The binder covers a largely helical surface of the Inhibitor I9 domain-containing protein from Pichiaceae, where alanines and isoleucines form a nonpolar patch bordered by charged and polar residues. It is a nanobody that meets this patch with its framework and all three binding loops, CDR1 to CDR3. Every structure and outcome here is a model's prediction, untested by experiment.

Target sequence: MTNPDFKTYIVTLKENAAVENFKKAINAIGGEIGHEYSLIKGFSIKIPSISASELHKTEGINTIEEDKEVNIQ

Starting nanobody: QVQLVESGGGLVQAGGSLRLSCAASGSTSGLLSMGWYRQAPGKQRDFLAVINSDGEAAYADSVKGRFTISRDNAKNTAYLQMNSLKVEDTAVYYCAALVGGPELEAYWGQGTQVTVSS

Folding the sequences together gives this model.
Amino acid sequence: MTNPDFKTYIVTLKENAAVENFKKAINAIGGEIGHEYSLIKGFSIKIPSISASELHKTEGINTIEEDKEVNIQ
Amino acid sequence: QVQLVESGGGLVQAGGSLRLSCAASGSTSGLLSMGWYRQAPGKQRDFLAVINSDGEAAYADSVKGRFTISRDNAKNTAYLQMNSLKVEDTAVYYCAALVGGPELEAYWGQGTQVTVSS
Repeated sequence: MTNPDFKTYIVTLKENAAVENFKKAINAIGGEIGHEYSLIKGFSIKIPSISASELHKTEGINTIEEDKEVNIQ
Repeated sequence: QVQLVESGGGLVQAGGSLRLSCAASGSTSGLLSMGWYRQAPGKQRDFLAVINSDGEAAYADSVKGRFTISRDNAKNTAYLQMNSLKVEDTAVYYCAALVGGPELEAYWGQGTQVTVSS
């Protein structure tokens, strides 16, 4: 059994994507939405890493990038 | 459209085991991750486990080692094996599924009651 590996990602959505549906999808996989960047239609999200690759299986995601924390700063 | 139906809930003594099933039907060609949650009276809905389409699983810390999620992609069904049950596991257990397409869509089942008696 492998321990869960939740990571933080910065995701931007395409202009026509439904924000409410995205938020519901993140919650359905155990994720949390952190900060919302309204000017770029972007979000910080914390999700299991095994689910991150599945986000690309939809047309509504523009970008997704892991937000690696810097613990020394 | 996808429908999720949970089954396998019921009354069980502490220390016992139950296996929940969640069968997905309808337009399942885009089915991705499936997951399990629970909600006890007066509490928020808690994440328990998720399994992606490749069969990889992640768990909440509170259930690691006791609960195991699995899936049968031929049946579009996810399972939650719950061992070493405690009274604190008493809750309504919900299945959720993520479906891909033009948008990501989330679907939820109606829930199945699990009651653990001492």

Numbering runs sequentially along each chain, without an antibody scheme. At the start, the nanobody's CDR1 meets target E54, and CDR2 lies over target I29, P48 and I50. CDR3 reaches target N21, K24, A25, T58 and E59, while framework residues Y37, F47 and W108 gather around target A28 and G30. All mutations are in the nanobody.

## Mutant 1: G101F

G101, in CDR3, forms a backbone-to-backbone hydrogen bond with target E59. Swap in phenylalanine and the nanobody ends up a stronger predicted binder, so G101F is carried forward.

F101 has no steady target contact. Instead, binder G100 takes over the bond to E59 and binder L104 gains target F22, while binder F47 loses target I29. The benefit probably comes from reshaping the loop.

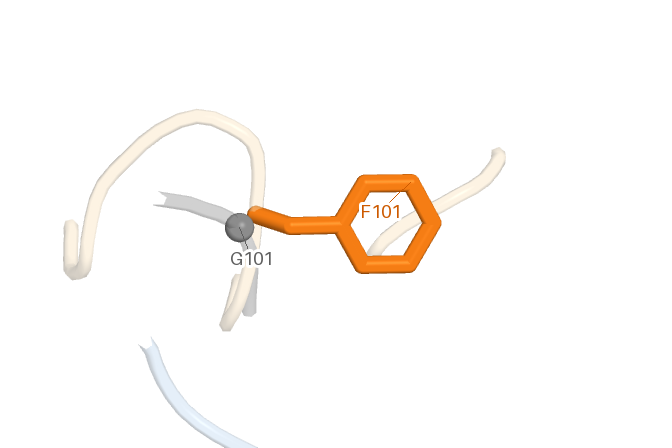
G101F, with the old residue in gray and the new in orange; target residues, blue in other close-ups, are too distant to be drawn. The close-ups each come from a single predicted structure, whose polar contacts are dashed; the text goes by what most predictions agree on, which may be fewer bonds.

## Mutant 2: E103P and A106D

In CDR3, E103 grazes target N21 and E59, and A106 rests against target K24. With E103P and A106D under evaluation, the prediction is a far looser binder than the best design so far.

P103 makes no lasting contact, and D106 meets target K24 and A28. Binder G100 and E105 lose their hydrogen bonds to the target. Proline may distort the loop, or aspartate may be costly to bury.

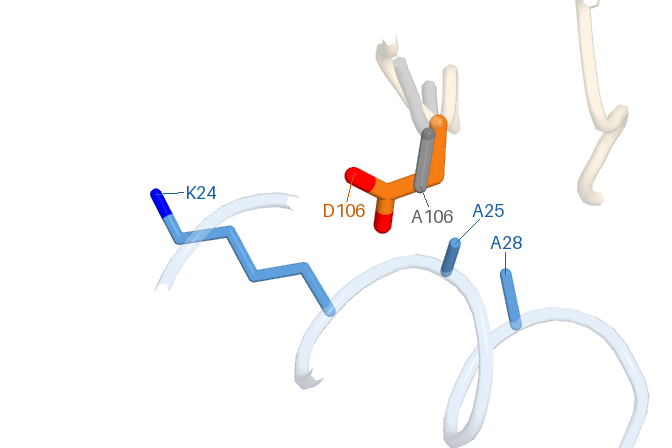
A106D beside target K24, A25 and A28.

## Mutant 3: S33H, E56F and Y59N

Binder S33 hydrogen-bonds to target E54 through backbone and side chain, binder E56 lies against target I50, and the backbone of binder Y59 bonds to target N3. Assessed together, these mutations are predicted to fall far short of the best design so far.

H33 touches target I29, S51 and E54, bonding to S51 instead of E54. F56 stays on I50, and N59 only brushes target N3 and D5. Losing the original hydrogen bonds is a plausible cost.

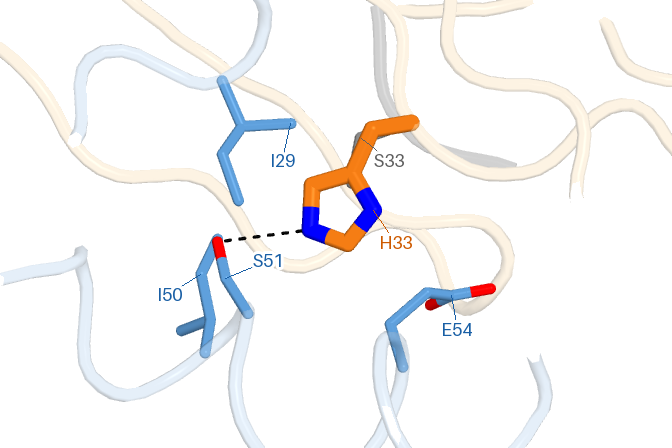
S33H among target I29, I50, S51 and E54.

## Mutant 4: L32Y, N52K and A58L

Binder L32 touches target E54 and K57. In CDR2, N52 bonds to the backbone of target I50 and touches E54, while A58 sits against target D5, P48 and I50. Swap in the three larger residues and predicted binding ends up far weaker.

The model cannot place this mutant reliably, so its contacts are unknown. Crowding is a reasonable guess, but no single mutation can be blamed.

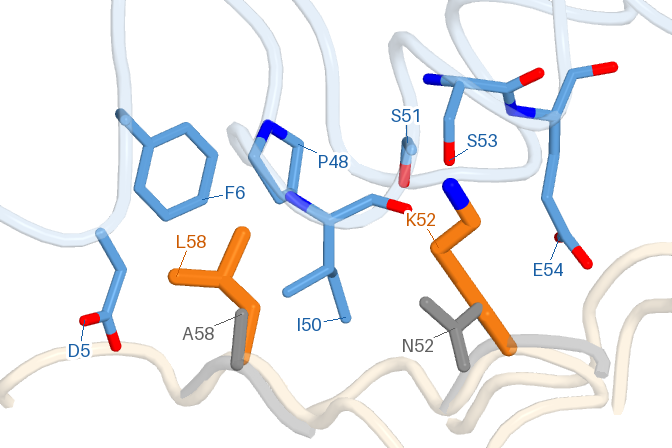
A58L and N52K laid onto the earlier design's pose, with target D5, P48, I50 and E54.

## Mutant 5: E56V

E56, in CDR2, leans on target I50. Here it is E56V alone that is evaluated, and the result is a looser predicted binder than the best design so far.

V56 still touches I50, but binder V50 loses target I29. A nonpolar neighbor does not guarantee that a nonpolar replacement helps: glutamate may offer its carbon stem to I50 while keeping its charge in water.

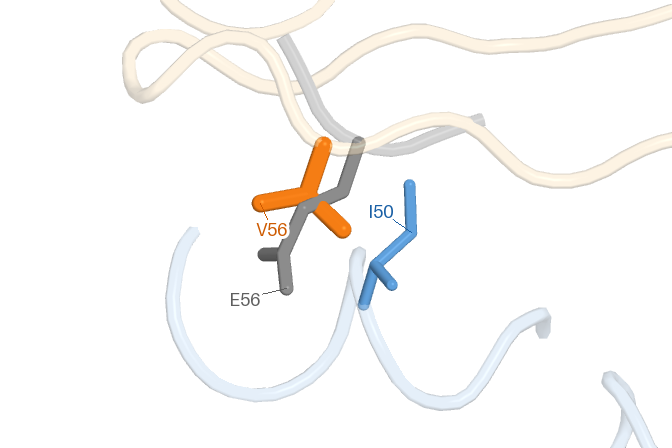
E56V next to target I50.

## Mutant 6: A106Y

The methyl group of binder A106 touches target K24. Assessed with tyrosine there, the nanobody is predicted to underperform the best design so far by a wide margin.

Y106 spreads across target K24, A25 and A28, but binder V50, L98 and E105 lose their respective contacts with target I29, A25 and N21. The ring probably acts as a wedge, gaining contact at its neighbors' expense.

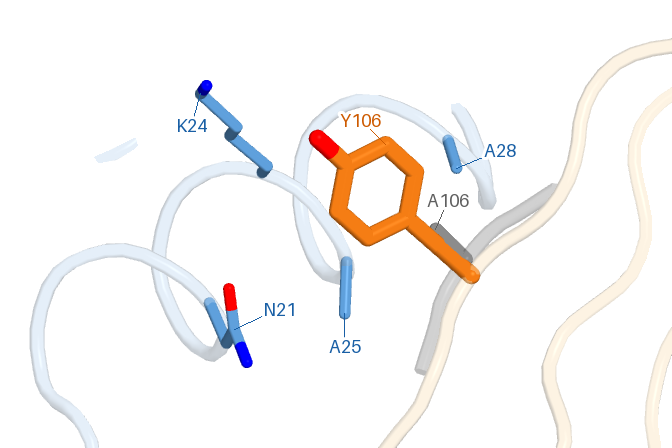
A106Y with target N21, K24, A25 and A28.

## Mutant 7: E56I

Binder E56 lays a flexible, charged side chain against target I50. Swap in isoleucine and the nanobody ends up a weaker predicted binder.

I56 keeps that contact, while binder E105 loses its hydrogen bond to target N21. The local contacts do not explain the decline, but the agreement with valine suggests that glutamate's charge or unbranched stem matters.

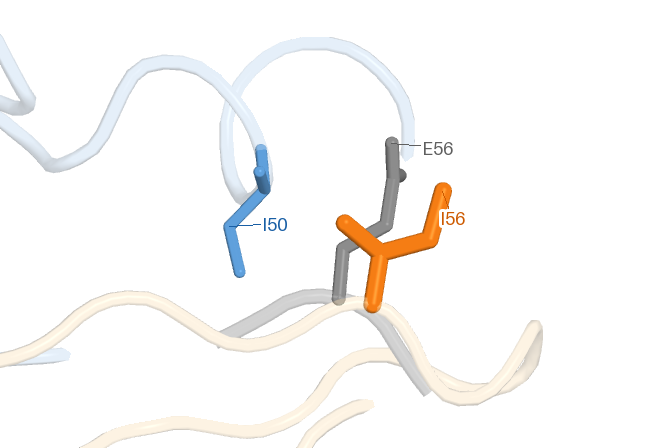
E56I beside target I50.

## Mutant 8: A58P

Binder A58 nestles against target D5, P48 and I50. With proline under evaluation here, the computed result is a far looser binder than the best design so far.

No dependable bound arrangement emerges. Proline restricts the backbone and removes its amide hydrogen, so it may deform this end of CDR2.

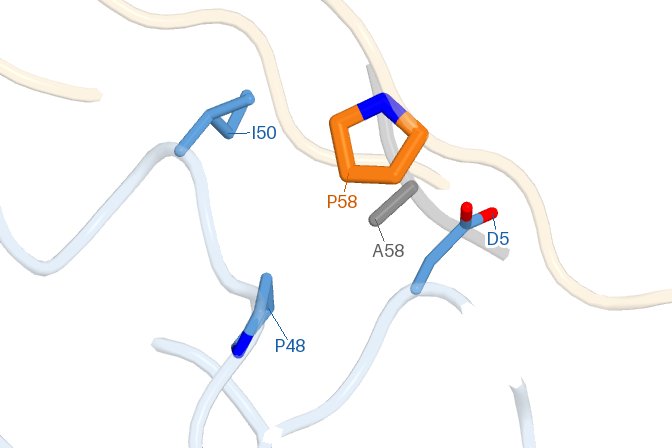
A58P with target D5, P48 and I50.

## Mutant 9: N52F, L98S and G100P

Binder N52 and G100 bond to the backbones of target I50 and E59, respectively, and binder L98 covers target A25 and I29. Assessed as a set, the mutations leave predicted binding far below the best design so far.

The model finds no convincing placement. Phenylalanine and proline cannot donate the hydrogen bonds their predecessors could, and serine offers little nonpolar surface, so any of them could contribute.

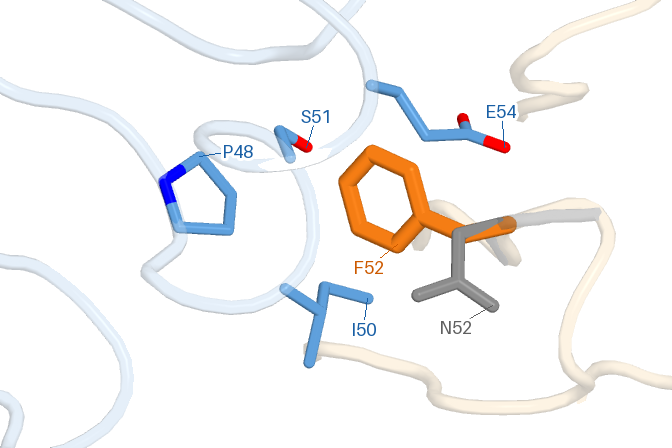
N52F overlaid on the earlier design's pose, near target P48, I50, S51 and E54.

## Mutant 10: N52K, E103L and L104G

Binder N52 bonds to the backbone of target I50. In CDR3, E103 skims target N21 and E59, and L104 contacts target F22, A25 and T58. Make these swaps and the nanobody is expected to bind far more weakly.

K52 keeps its bond and adds one to target S53, and the L103 backbone bonds to target E59. However, G104 hardly reaches the target, and binder V50 and A58 lose target I29 and P48, respectively. Lost nonpolar packing may outweigh the new hydrogen bonds.

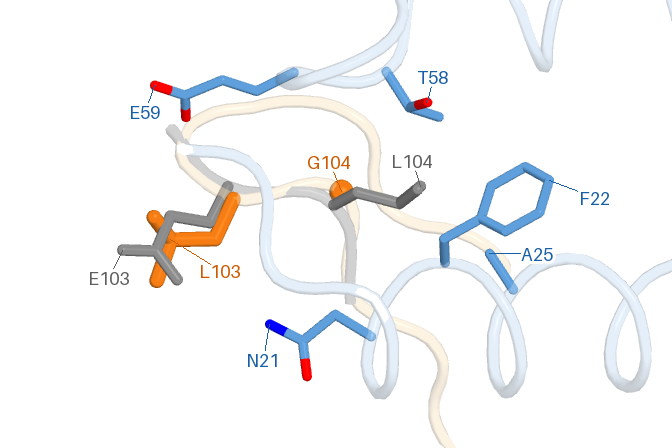
L104G and E103L with target N21, F22, A25, T58 and E59.

## Mutant 11: S53R and L98I

Binder S53 bonds to target E54 through backbone and side chain, and binder L98 lies over target A25 and I29. It is S53R with L98I that is evaluated, and the prediction is a tighter binder than the best design so far. Both are kept.

R53 retains only the backbone bond, and I98 covers the same residues as leucine. Binder L104 gains target L55, while binder E105 loses its bond to target N21. Isoleucine may fit better, or arginine may suit the nearby negative charge; the contacts do not settle it.

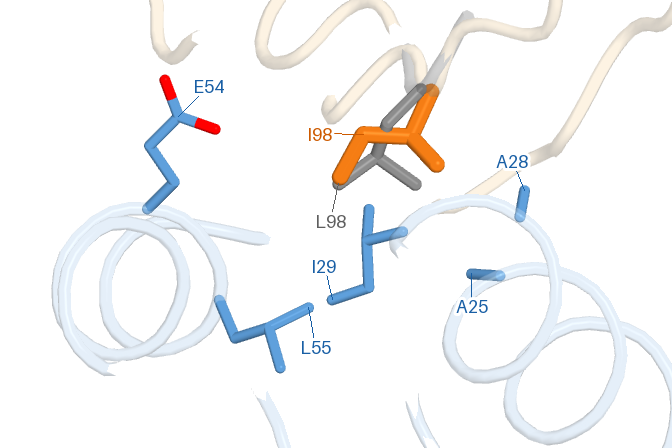
L98I among target A25, A28, I29, E54 and L55.

## Mutant 12: S33M, V50K and R53T

Binder S33 and R53 hydrogen-bond to target E54, and binder V50 sits against target I29 and P48. Assessed with all three mutations, the nanobody is predicted to underperform the best design so far heavily.

Its position on the target is uncertain. Lysine would bring a charge onto nonpolar surface and methionine removes serine's hydroxyl, both plausible penalties.

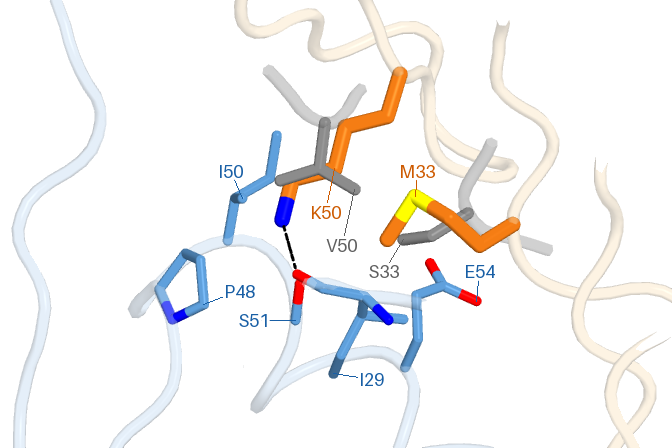
V50K and S33M with target I29, P48, I50, S51 and E54.

## Mutant 13: L32R and E56V

Binder L32 rests on target E54, and binder E56 on target I50. Swap in arginine and valine and the nanobody ends up a far weaker predicted binder.

Arginine might seem a natural partner for E54, but there is no reliable complex to support a salt bridge. E56V is already unfavorable alone in an earlier design, and L32R may add to that cost.

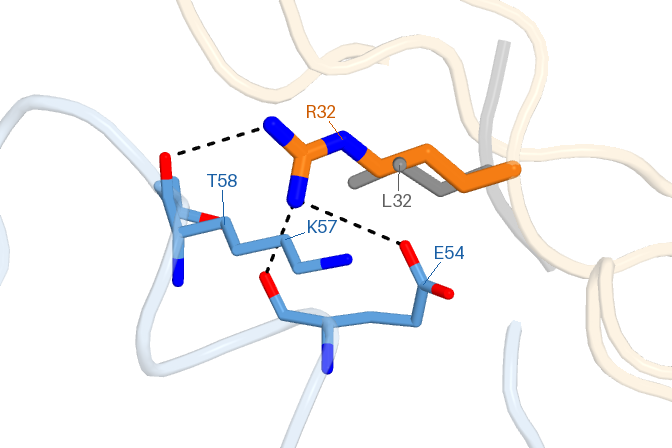
L32R near target E54, K57 and T58.

## Mutant 14: N52T, R53F and E105L

Binder N52 bonds to the backbone of target I50, the backbone of binder R53 bonds to target E54, and binder E105 only grazes target N21. With this trio under evaluation, the modelled binder is tighter than the best design so far. All three are carried forward.

T52 touches I50 and E54 without the hydrogen bond, F53 keeps the backbone bond, and L105 settles against N21. Binder Y59 loses a backbone bond to target D5, and binder L104 loses target L55. Better packing at 105 may compensate, although its effect is not isolated.

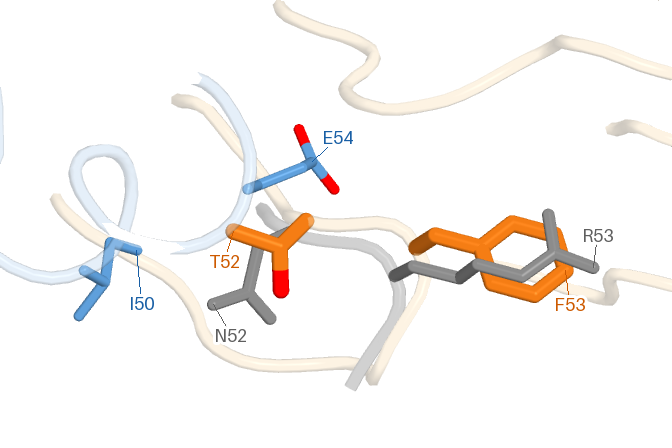
N52T and R53F beside target I50 and E54.

## Mutant 15: S33Y, A58V and L104Y

Binder S33 bonds to target E54, binder A58 meets target D5, P48 and I50, and binder L104 contacts target F22, A25 and T58. Assessed with all three enlarged, the nanobody falls far behind the best design so far in predicted binding.

No trustworthy pose results. The added bulk may exceed the room available at one or more of these sites.

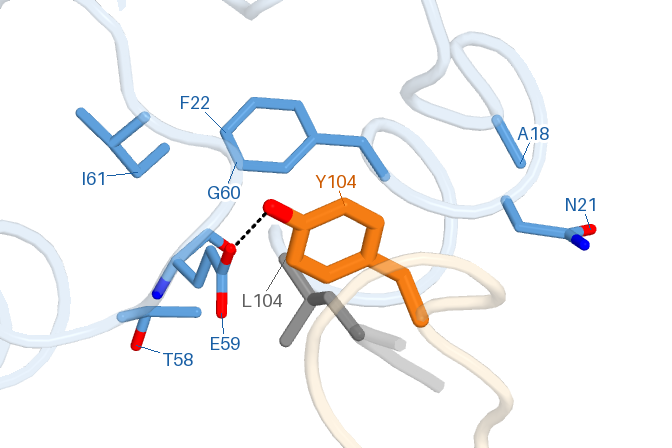
L104Y with nearby target residues including N21, F22, T58 and E59.

## Mutant 16: F53S, E56R and A106P

Binder F53 bonds through its backbone to target E54, while binder E56 and A106 touch target I50 and K24, respectively. Swap in this set and predicted binding ends up weaker.

Binder S53 regains a side-chain bond to E54, R56 adds a bond to target S53, and P106 adds contact with target A25. These gains do not explain the decline; charge reversal at 56 or backbone strain at 106 might.

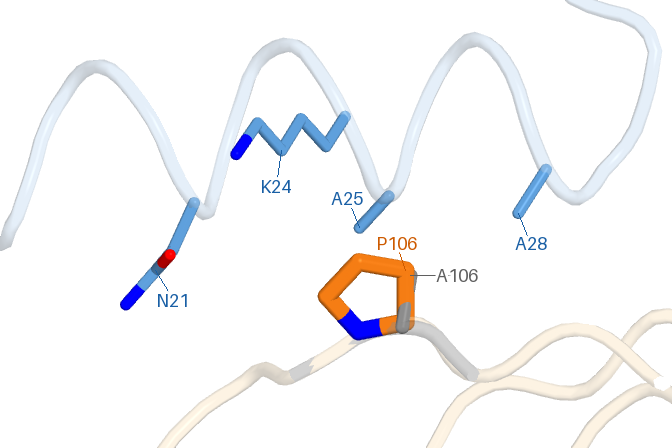
A106P beside target N21, K24, A25 and A28.

## Mutant 17: L32N, E103Y and A106I

Binder L32 touches target E54, binder E103 now hydrogen-bonds to target N21, and binder A106 rests on target K24. Evaluating these mutations together gives a far looser predicted binder than the best design so far.

N32 stays against E54, Y103 has no stable contact, and I106 extends over target K24, A25 and A28. Nearby packing shifts: binder F47 and I98 gain contacts, but binder Y37, A96 and L105 lose some. The resemblance to A106Y suggests crowding at 106.

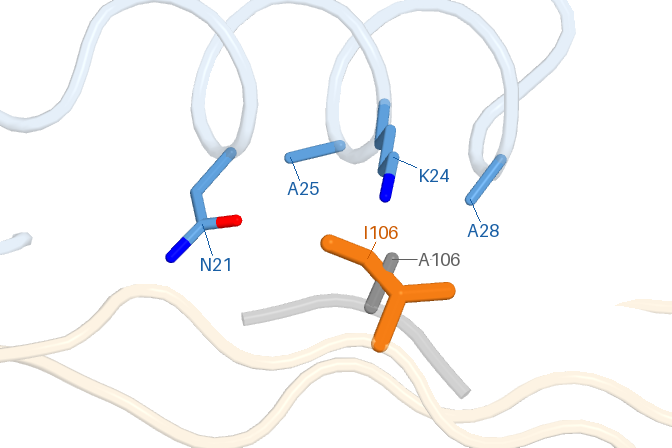
A106I with target N21, K24, A25 and A28.

## Mutant 18: L32Y, S33I and I98P

Binder L32 and S33 engage target E54, and binder I98 covers target A25 and I29. Assessed with these replacements, the nanobody is predicted to do far worse than the best design so far.

The model cannot dock it with confidence. Isoleucine lacks serine's hydroxyl, tyrosine adds bulk and proline may bend CDR3, but their effects cannot be separated.

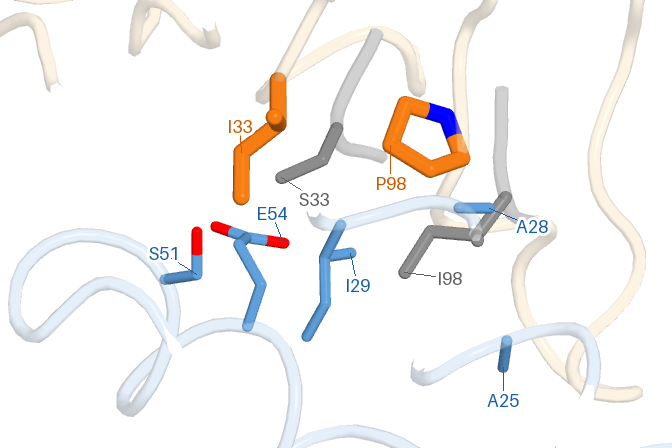
I98P and S33I with target A25, A28, I29, S51 and E54.

## What the target wants from a binder

The best design overall is mutant 14, which carries N52T, S53F, L98I, G101F and E105L relative to the start. It is predicted to bind far better than the starting nanobody, with a confidently modelled interface.

Final sequence: QVQLVESGGGLVQAGGSLRLSCAASGSTSGLLSMGWYRQAPGKQRDFLAVITFDGEAAYADSVKGRFTISRDNAKNTAYLQMNSLKVEDTAVYYCAAIVGFPELLAYWGQGTQVTVSS

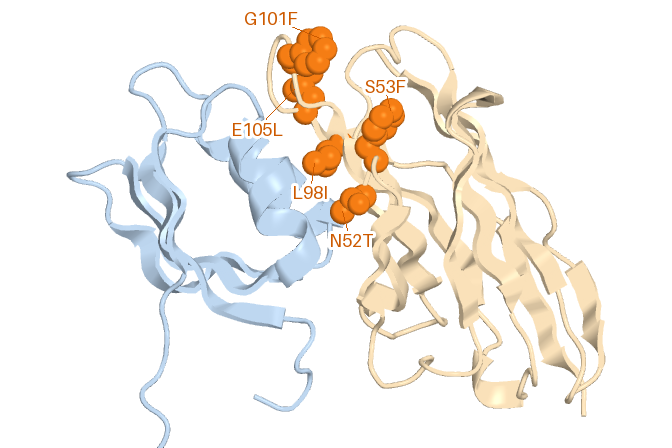
The whole final complex, with the target in pale blue, the binder in pale orange and side chains that differ from the start as orange spheres.

The predictions favor close nonpolar cover of target A25, A28, I29, P48 and I50, supplied by binder V50, A58, I98 and L104 with framework Y37 and W108, although those aromatics are never varied. Around this patch, they favor hydrogen bonds from binder S33 and the backbone at 53 to target E54, and from the binder G100 backbone to target E59.

Single mutations give the clearest preferences in the binder: phenylalanine over glycine at 101, glutamate over valine or isoleucine at 56, alanine over proline at 58, and alanine over tyrosine at 106. Threonine at 52, phenylalanine at 53, isoleucine at 98 and leucine at 105 are supported only in combination.

The predictions disfavor enlarging binder positions 33, 58 and 106, replacing L32, putting a charge at 50, stripping nonpolar bulk from 98 or 104, and adding proline to the contacting loops, though much of this evidence comes from combined mutations. They favor side chains that fit the available space and leave their neighbors' packing intact.